Reshaping a nanobody against a helix-turn-helix transcriptional regulator

The target, a helix-turn-helix transcriptional regulator or one domain of it: MPIIVDIDVMLAKRKMPVGVLAEKVGITPANLAVLKNGRAKAVRFTTLEALCEVLECQPGDLLRWESADRSHTATPSAGGPHPAVPSTQPTPLES

The starting nanobody, numbered sequentially rather than by an antibody scheme: QVQLQESGGGLVMTGGSLRLSCAVSGRTLSLVIVAWFRQAPGKEREFVSGMNIAVGTTYSADSVKDRFTISRDKTKNTVYLQMNSLKPEDTAVYYCAARNPGQGPDRRRDSAYLYWGQGTQVTVSS

All structures and outcomes here are computed rather than measured, and real binding may differ.

Round 1. Problem: What is the likely effect of mutating the nanobody's Val55 to Ile and Gly104 to Ala? Solution: Likely a loss in binding. In CDR2, Val55 rests against target Arg14, Leu55 and Glu56, whereas Ile no longer reaches Leu55. In CDR3, the backbone of Gly104 hydrogen-bonds to target Glu49, which Ala only grazes. Packing on target Glu56 also passes from binder Thr57 to Asn52. Either mutation could be responsible, and the starting design remains the current lead.

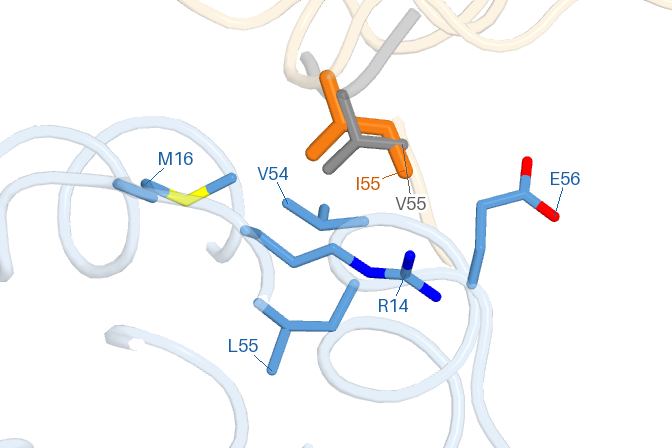
Val55 to Ile beside target Arg14, Leu55 and Glu56, with the old side chain gray, the new one orange and target residues blue. The close-ups each come from a single predicted structure, whose polar contacts are dashed; a bond that most other predictions lack is treated as absent in the text.

Round 2. Problem: Relative to the current lead, does Leu31 to Lys with Thr57 to Arg give a tighter or a looser binder? Solution: Much looser, by prediction. Leu31 in CDR1 holds target Lys24 through a backbone hydrogen bond, and Thr57 in CDR2 packs against and hydrogen-bonds to target Glu56. The variant cannot be placed reliably, so its contacts are unknown. Lys31 may be repelled by target Lys24, but the pair is not separated, and both are dropped.

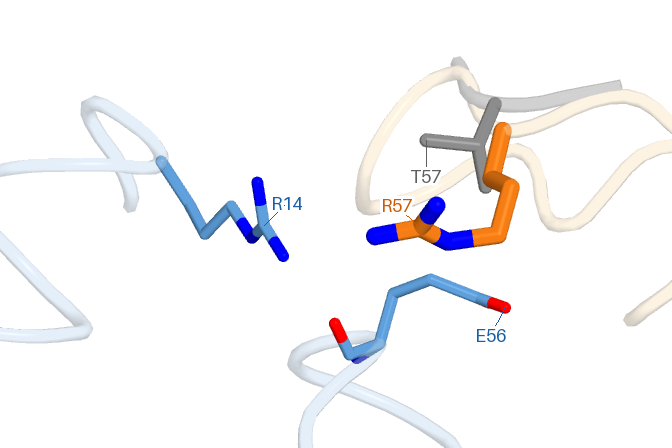
Thr57 to Arg near target Arg14 and Glu56, with the variant laid onto the earlier pose.

Round 3. Problem: Tell me plainly, do Leu29 to Asp, Val55 to Leu and Pro101 to Ile help or harm binding? Solution: They are predicted to harm it badly. In the lead, CDR1's Leu29 touches target Glu23 and bonds through its backbone to Lys24, while CDR3's Pro101 sits on target Ala50 and Val54. No dependable binding arrangement emerges for the variant. Asp would bring a negative charge close to target Glu23, although the larger side chains at binder positions 55 and 101 may also fit poorly. None is kept.

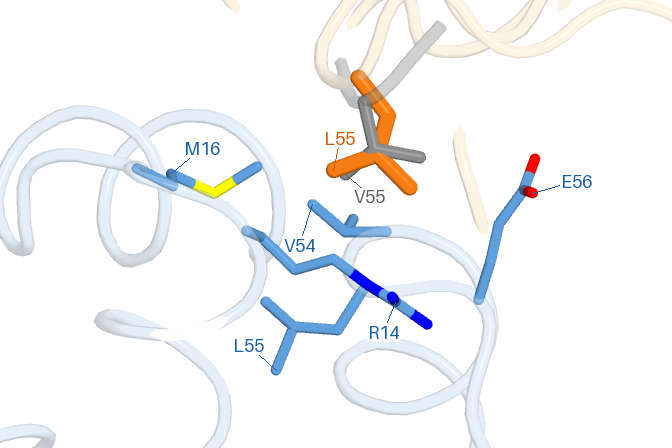
Val55 to Leu among target Arg14, Met16, Leu55 and Glu56.

Round 4. Problem: What happens to binding when the nanobody carries Val32 to Arg and Val55 to Tyr? Solution: It probably deteriorates sharply. Val32 in CDR1 lies against target Glu53 and Val54, and Val55 against target Arg14, Leu55 and Glu56. Both mutations put a large side chain with a polar tip in place of a compact, nonpolar one. The variant's position on the target is uncertain, so crowding or poor burial of those tips is only a guess. The lead stands.

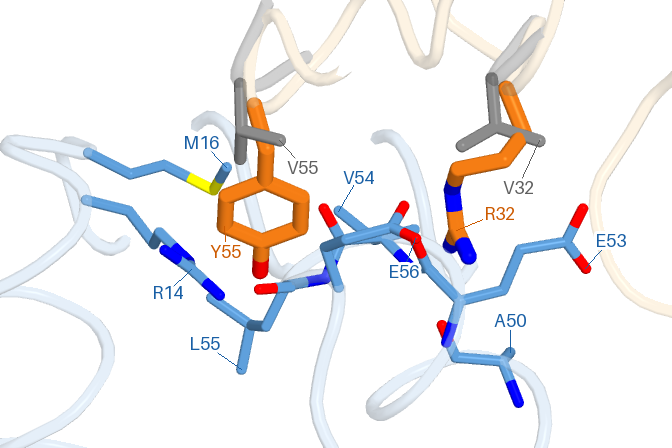
Val55 to Tyr and Val32 to Arg, laid onto the earlier pose near target Arg14, Glu53, Val54 and Glu56.

Round 5. Problem: What is the likely effect of Asn52 to Trp with Pro101 to Glu? Solution: Likely a large loss in binding, with no credible model of the complex. Asn52 in CDR2 hydrogen-bonds to the backbone of target Glu53 and Val54, and to Glu56. A bulky Trp could hardly reproduce that network. Glu101, meanwhile, would set a charge on the nonpolar patch of target Ala50 and Val54. Either could suffice, and neither goes forward.

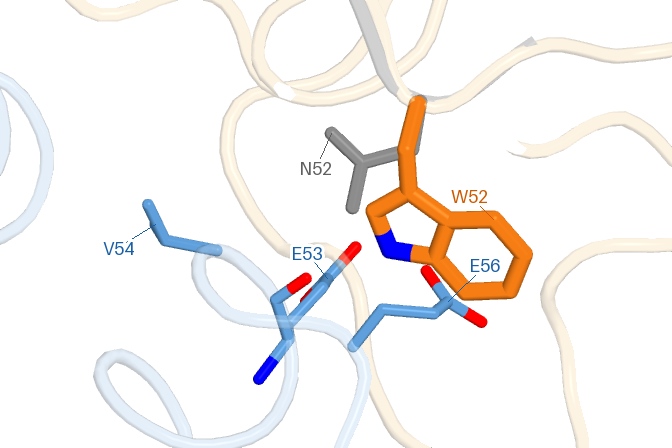
Asn52 to Trp, laid onto the earlier pose beside target Glu53, Val54 and Glu56.

Round 6. Problem: Is the variant with Thr57 to Lys, Pro101 to Val and Gln103 to His a tighter or a looser binder than the current lead? Solution: Tighter, in the model. Lys57 turns the hydrogen bond with target Glu56 into a salt bridge. Val101 keeps target Ala50 and trades Val54 for Val25 and Glu53. In CDR3, His103 hydrogen-bonds to target Glu49, which Gln hardly reached. Binder Val32 shifts from target Glu53 to Lys24, and binder Asn52 gains packing on target Glu56. Positive or hydrogen-donating groups plausibly suit this acidic surface, though the credit cannot be divided. All three mutations enter the lead.

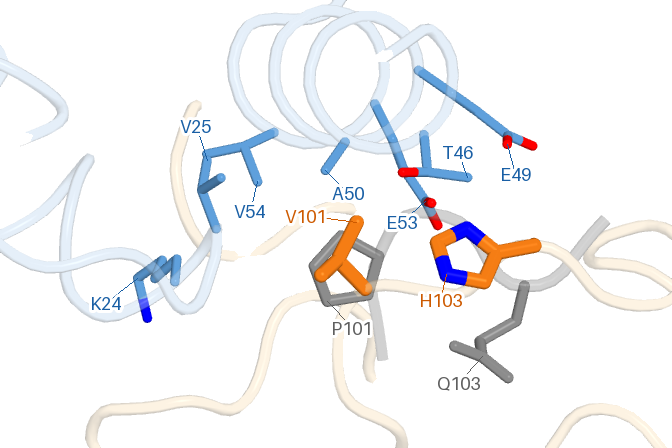
Pro101 to Val and Gln103 to His beside target Val25, Glu49, Ala50 and Glu53.

Round 7. Problem: Plainly put, does Val55 to Phe help or harm binding? Solution: It helps, according to the prediction. Phe keeps target Arg14 and Glu56 and reaches Met16 in place of Leu55. Nearby, binder Ala54 also meets target Met16, binder Tyr59 settles against target Glu56, and the backbone of binder His103 bonds to target Glu53. Binder Asn52 gives up its bond to the target Glu53 backbone, and binder Lys57 its packing on target Glu56. A flat, nonpolar ring seems well matched to the methionine and the long arginine side chain. Phe55 joins the lead.

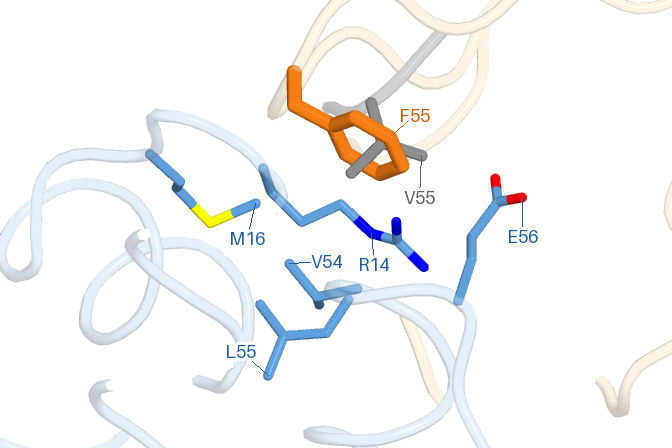
Val55 to Phe among target Arg14, Met16, Leu55 and Glu56.

Round 8. Problem: What happens to binding with Phe55 to Tyr and Gly102 to Lys? Solution: It probably deteriorates a great deal. Tyr55 retains target Arg14 and Glu56, but both it and binder Ala54 lose target Met16. CDR3's Gly102 bonds through its backbone to target Glu53, whereas Lys merely brushes Glu49 and Glu53. Binder His103 loses its backbone bond too, and binder Arg107 its packing on target Glu56. Contacts regained by binder Asn52, Lys57 and Val101 do not compensate. The added hydroxyl may disturb the ring's seat, or the loop may need glycine. Both mutations are discarded.

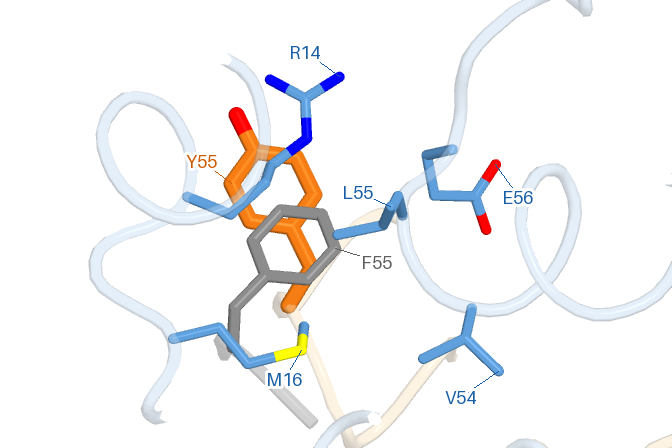
Phe55 to Tyr beside target Arg14, Met16 and Glu56.

Round 9. Problem: What is the likely effect of Lys57 to Gly, Val101 to Asn and Gly104 to Ala? Solution: Likely a steep loss in binding, and the variant has no well-defined placement. By now Lys57 only skims target Glu56, but Val101 sits on target Ala50 and Glu53, and the Gly104 backbone bonds to target Glu53. Polar Asn may be a poor partner for the alanine, and replacing glycine may restrict CDR3. The causes remain entangled, and the lead is unchanged.

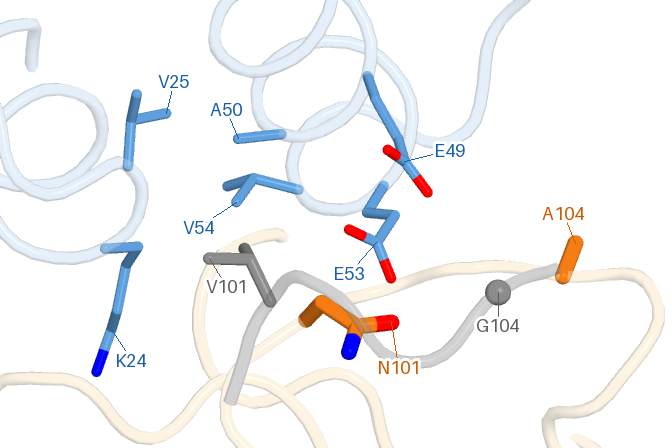
Val101 to Asn and Gly104 to Ala, laid onto the earlier pose near target Glu49, Ala50 and Glu53.

Round 10. Problem: Against the current lead, does Leu29 to Ser with Leu114 to Asp bind more tightly or more loosely? Solution: More tightly, as modelled. Ser29 keeps the backbone hydrogen bond to target Lys24 and gives up the leucine's packing on Glu23. Position 114 in CDR3 has no lasting contact with the target as either Leu or Asp. The contacts therefore do not explain the gain, though polar residues may suit these spots better than leucines. Both are carried forward.

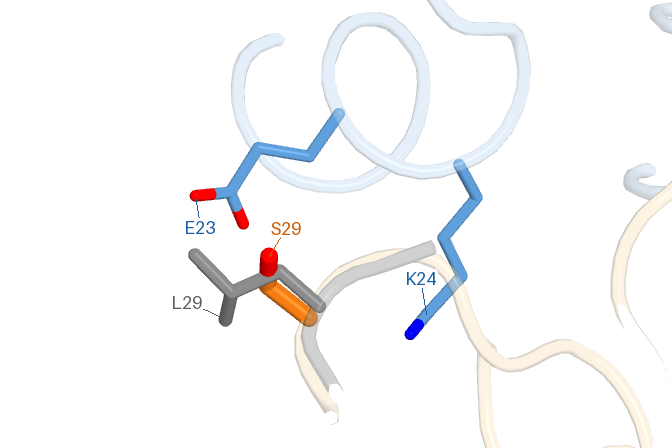
Leu29 to Ser beside target Glu23 and Lys24.

Round 11. Problem: Tell me plainly whether Leu31 to Tyr helps or harms binding. Solution: It is expected to harm it. The backbone bond from position 31 to target Lys24 survives, and binder Thr28 adds another, but binder Ala54 loses its packing on that lysine. The larger ring may shift how CDR1 and CDR2 share target Lys24, at a cost the extra bond does not repay. Leu31 stays.

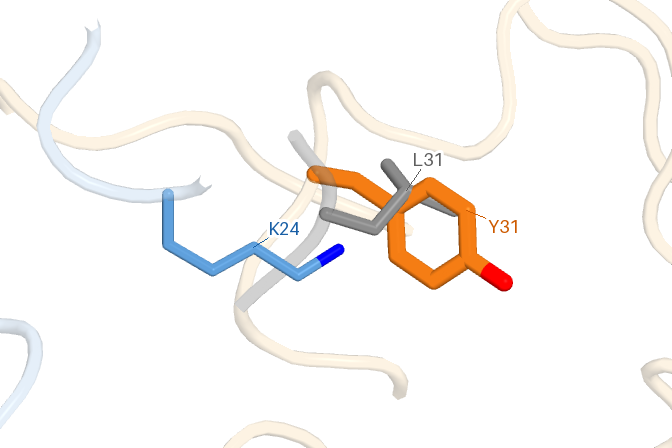
Leu31 to Tyr beside target Lys24.

Round 12. Problem: What happens when the binder carries Tyr59 to Val, Arg99 to Phe and Val101 to Ala? Solution: Binding probably falls steeply, and the model finds no trustworthy way to seat the nanobody. In the lead, Tyr59 in CDR2 hydrogen-bonds to and leans on target Glu56, and Arg99 in CDR3 forms a salt bridge with target Glu53. Val and Phe cannot supply those polar bonds, and Ala101 offers less surface to target Ala50 and Glu53. Any of these losses could matter, and the lead keeps all three residues.

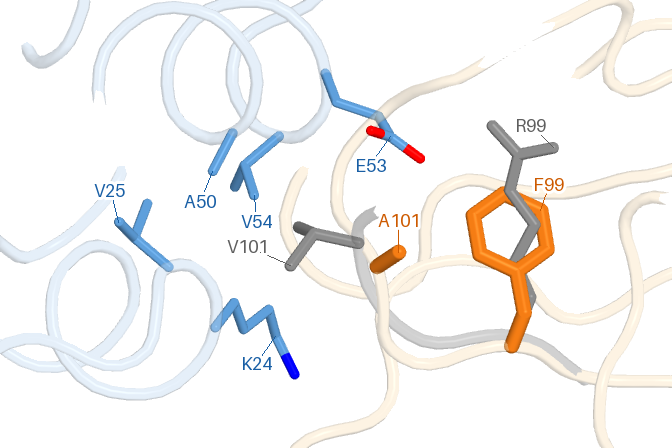
Val101 to Ala and Arg99 to Phe, laid onto the earlier pose near target Ala50, Glu53 and Val54.

Round 13. Problem: What is the likely effect of Asn52 to Ser alone? Solution: Likely a large loss in binding. Asn52 hydrogen-bonds to the target Val54 backbone and to Glu56, and also packs against that glutamate. With Ser, the complex can no longer be modelled with confidence. Serine is polar too, but probably too short to span both partners, while an amide can donate to each. Together with the Trp variant, this suggests a site that needs a precise size. Asn52 is retained.

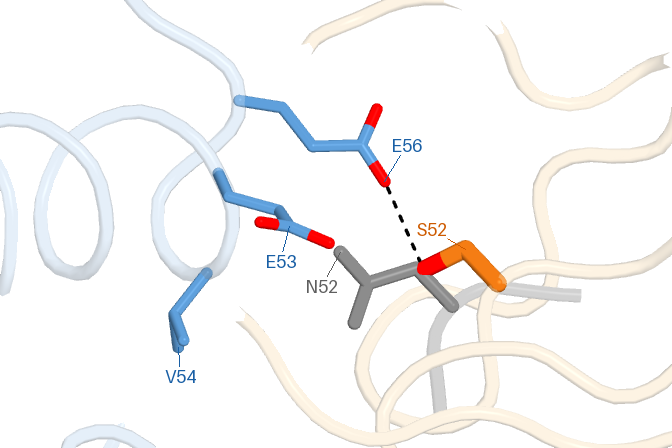
Asn52 to Ser beside target Glu53, Val54 and Glu56.

Round 14. Problem: Is the Tyr59 to Arg variant a tighter or a looser binder than the current lead? Solution: Neither; its predicted affinity is about the same. Tyr's hydrogen bond and packing with target Glu56 give way to a salt bridge with the same residue. The two appear to be worth roughly as much, perhaps because binder Arg107 already pairs with that charge. The lead keeps Tyr59.

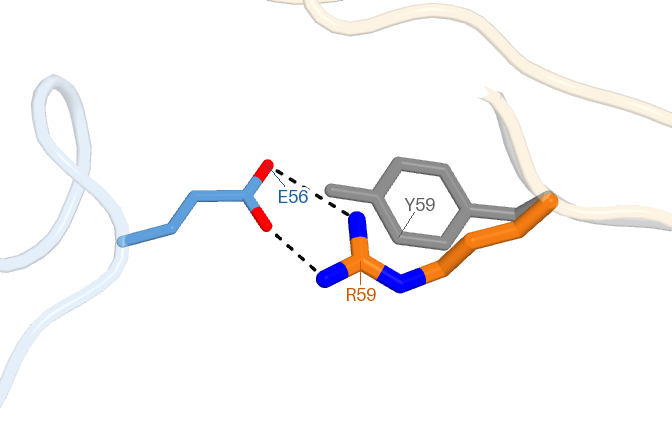
Tyr59 to Arg beside target Glu56, with the old binder laid onto the new pose.

Round 15. Problem: In plain terms, do Ser29 to Thr, Asn52 to Ser and Phe55 to Asn help or harm binding? Solution: They are computed to harm it greatly, leaving the binding position unresolved. Ser52 does comparable damage alone, so little can be learned about the others. Thr29 could in principle keep the backbone bond to target Lys24, while small, polar Asn55 seems a poor substitute for a ring lying against target Arg14, Met16, Leu55 and Glu56. None is adopted.

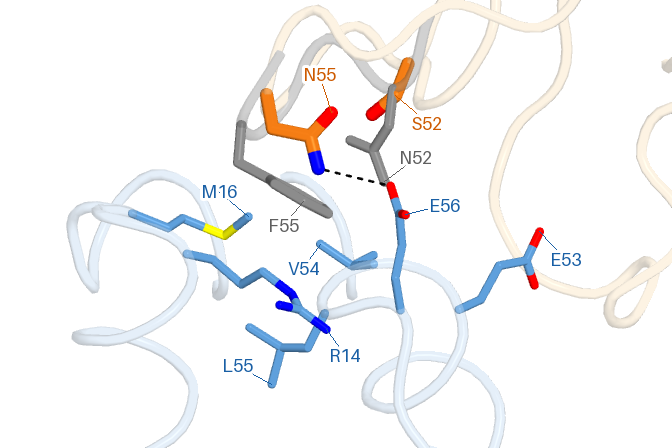
Phe55 to Asn and Asn52 to Ser near target Arg14, Met16, Val54 and Glu56.

Round 16. Problem: What happens to binding with Ser30 to Pro, Val101 to Glu and Gly104 to Lys? Solution: It probably deteriorates severely, with no convincing complex. Ser30 in CDR1 has only glancing contact with target Glu23 and Lys24, as Gly104 now does with target Glu53, but both mutations could reshape their loops. Glu101 would replace the valine's packing on target Ala50 and Glu53 with a charge that Glu53 should repel. No single cause is isolated, and the lead holds.

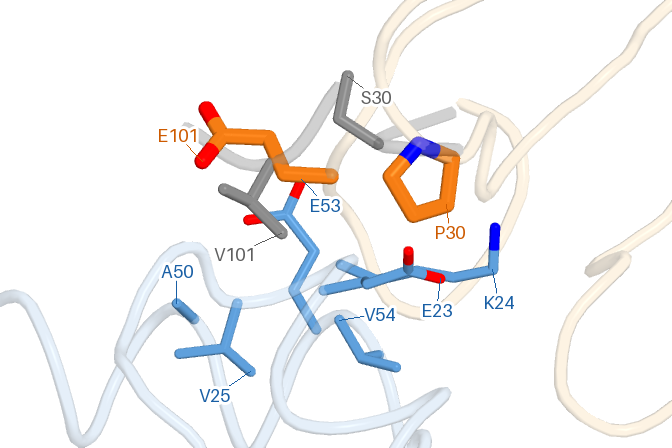
Val101 to Glu and Ser30 to Pro, laid onto the earlier pose near target Glu23, Lys24, Ala50 and Glu53.

Round 17. Problem: What is the likely effect of Ala54 to Leu with Gly102 to Ser? Solution: Likely a major loss in binding, and the variant cannot be docked with any certainty. Ala54 in CDR2 fits between target Met16 and Lys24, where Leu may be too large. Gly102 bonds through its backbone to target Glu53, and a side chain may disfavor the loop shape this requires, as in round 8. Neither mutation is tested alone, and both are set aside.

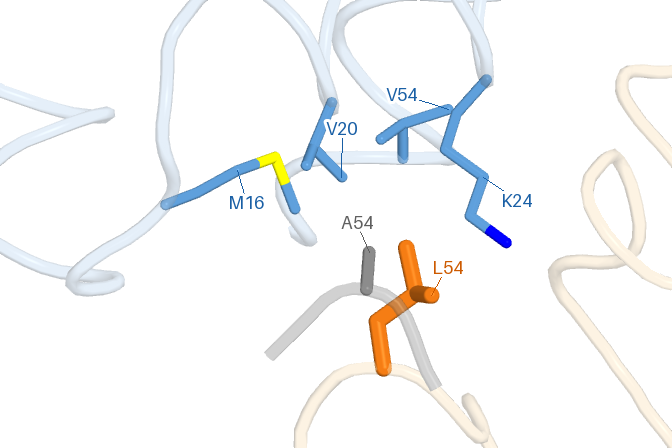
Ala54 to Leu among target Met16, Val20, Lys24 and Val54.

Round 18. Problem: Relative to the current lead, is the Gly104 to Pro variant tighter or looser? Solution: Far looser, by prediction. Gly104 scarcely meets target Glu53, and Pro makes no stable contact. The losses appear elsewhere in CDR3: His103 no longer bonds through its backbone to target Glu53, and Arg107 stops packing on target Glu56. Proline's rigid ring probably bends the loop out of place. Every variant replacing Gly104 fares worse, consistent with a need for glycine's backbone freedom. Gly104 stays.

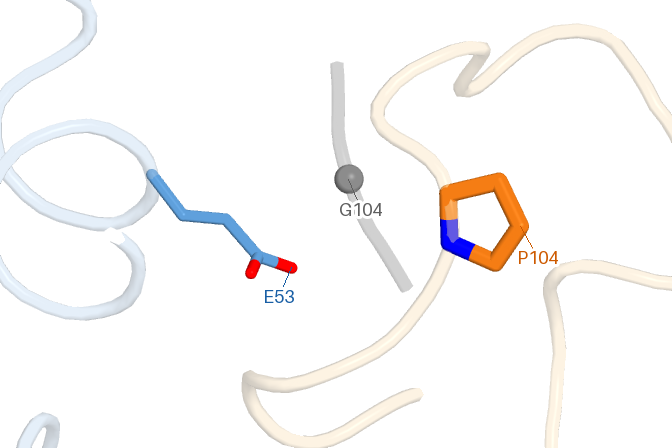
Gly104 to Pro near target Glu53.

The best design overall is the lead from round 10, carrying Leu29 to Ser, Val55 to Phe, Thr57 to Lys, Pro101 to Val, Gln103 to His and Leu114 to Asp. Its interface is modelled with confidence, and its predicted binding is far better than that of the start.

Its sequence: QVQLQESGGGLVMTGGSLRLSCAVSGRTSSLVIVAWFRQAPGKEREFVSGMNIAFGKTYSADSVKDRFTISRDKTKNTVYLQMNSLKPEDTAVYYCAARNVGHGPDRRRDSAYDYWGQGTQVTVSS

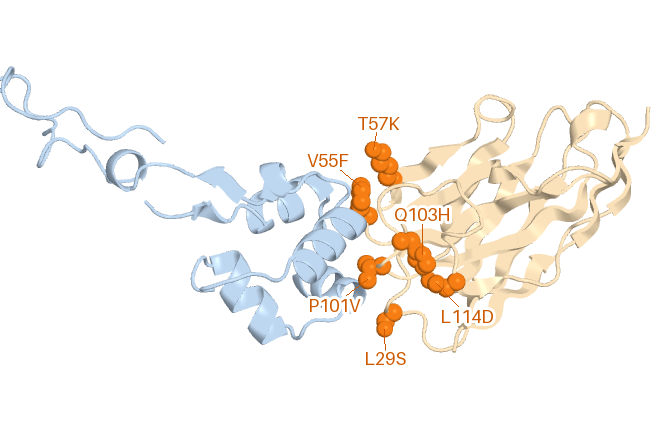
The final complex, with the target pale blue, the binder pale orange and side chains that differ from the start as orange spheres.

The predictions favor a binder that surrounds target Glu53 and Glu56 with hydrogen-bond donors and positive charge. Binder Arg99 and the backbones of Gly102 and His103 engage the first, while binder Asn52, Arg107 and Tyr59 engage the second. Position 52 appears to need Asn, which also reaches the target Val54 backbone, whereas position 59 accepts Tyr or Arg.

Beside these, the predictions favor fitted nonpolar side chains on the binder: Phe55 against target Arg14, Met16 and Leu55, small Ala54 against target Met16 and Lys24, Val32 on target Val54, and Val101 on target Ala50. CDR1 holds target Lys24 through the backbones of Ser29 and Leu31.

The clearest changes to avoid in the binder are shortening Asn52 to Ser, stiffening position 104 with Pro and enlarging Leu31 to Tyr. With less certainty, since they come only in combinations, the predictions also disfavor polar groups at positions 55 and 101, bulk at 32 and 54, loss of Arg99 and any side chain at 102.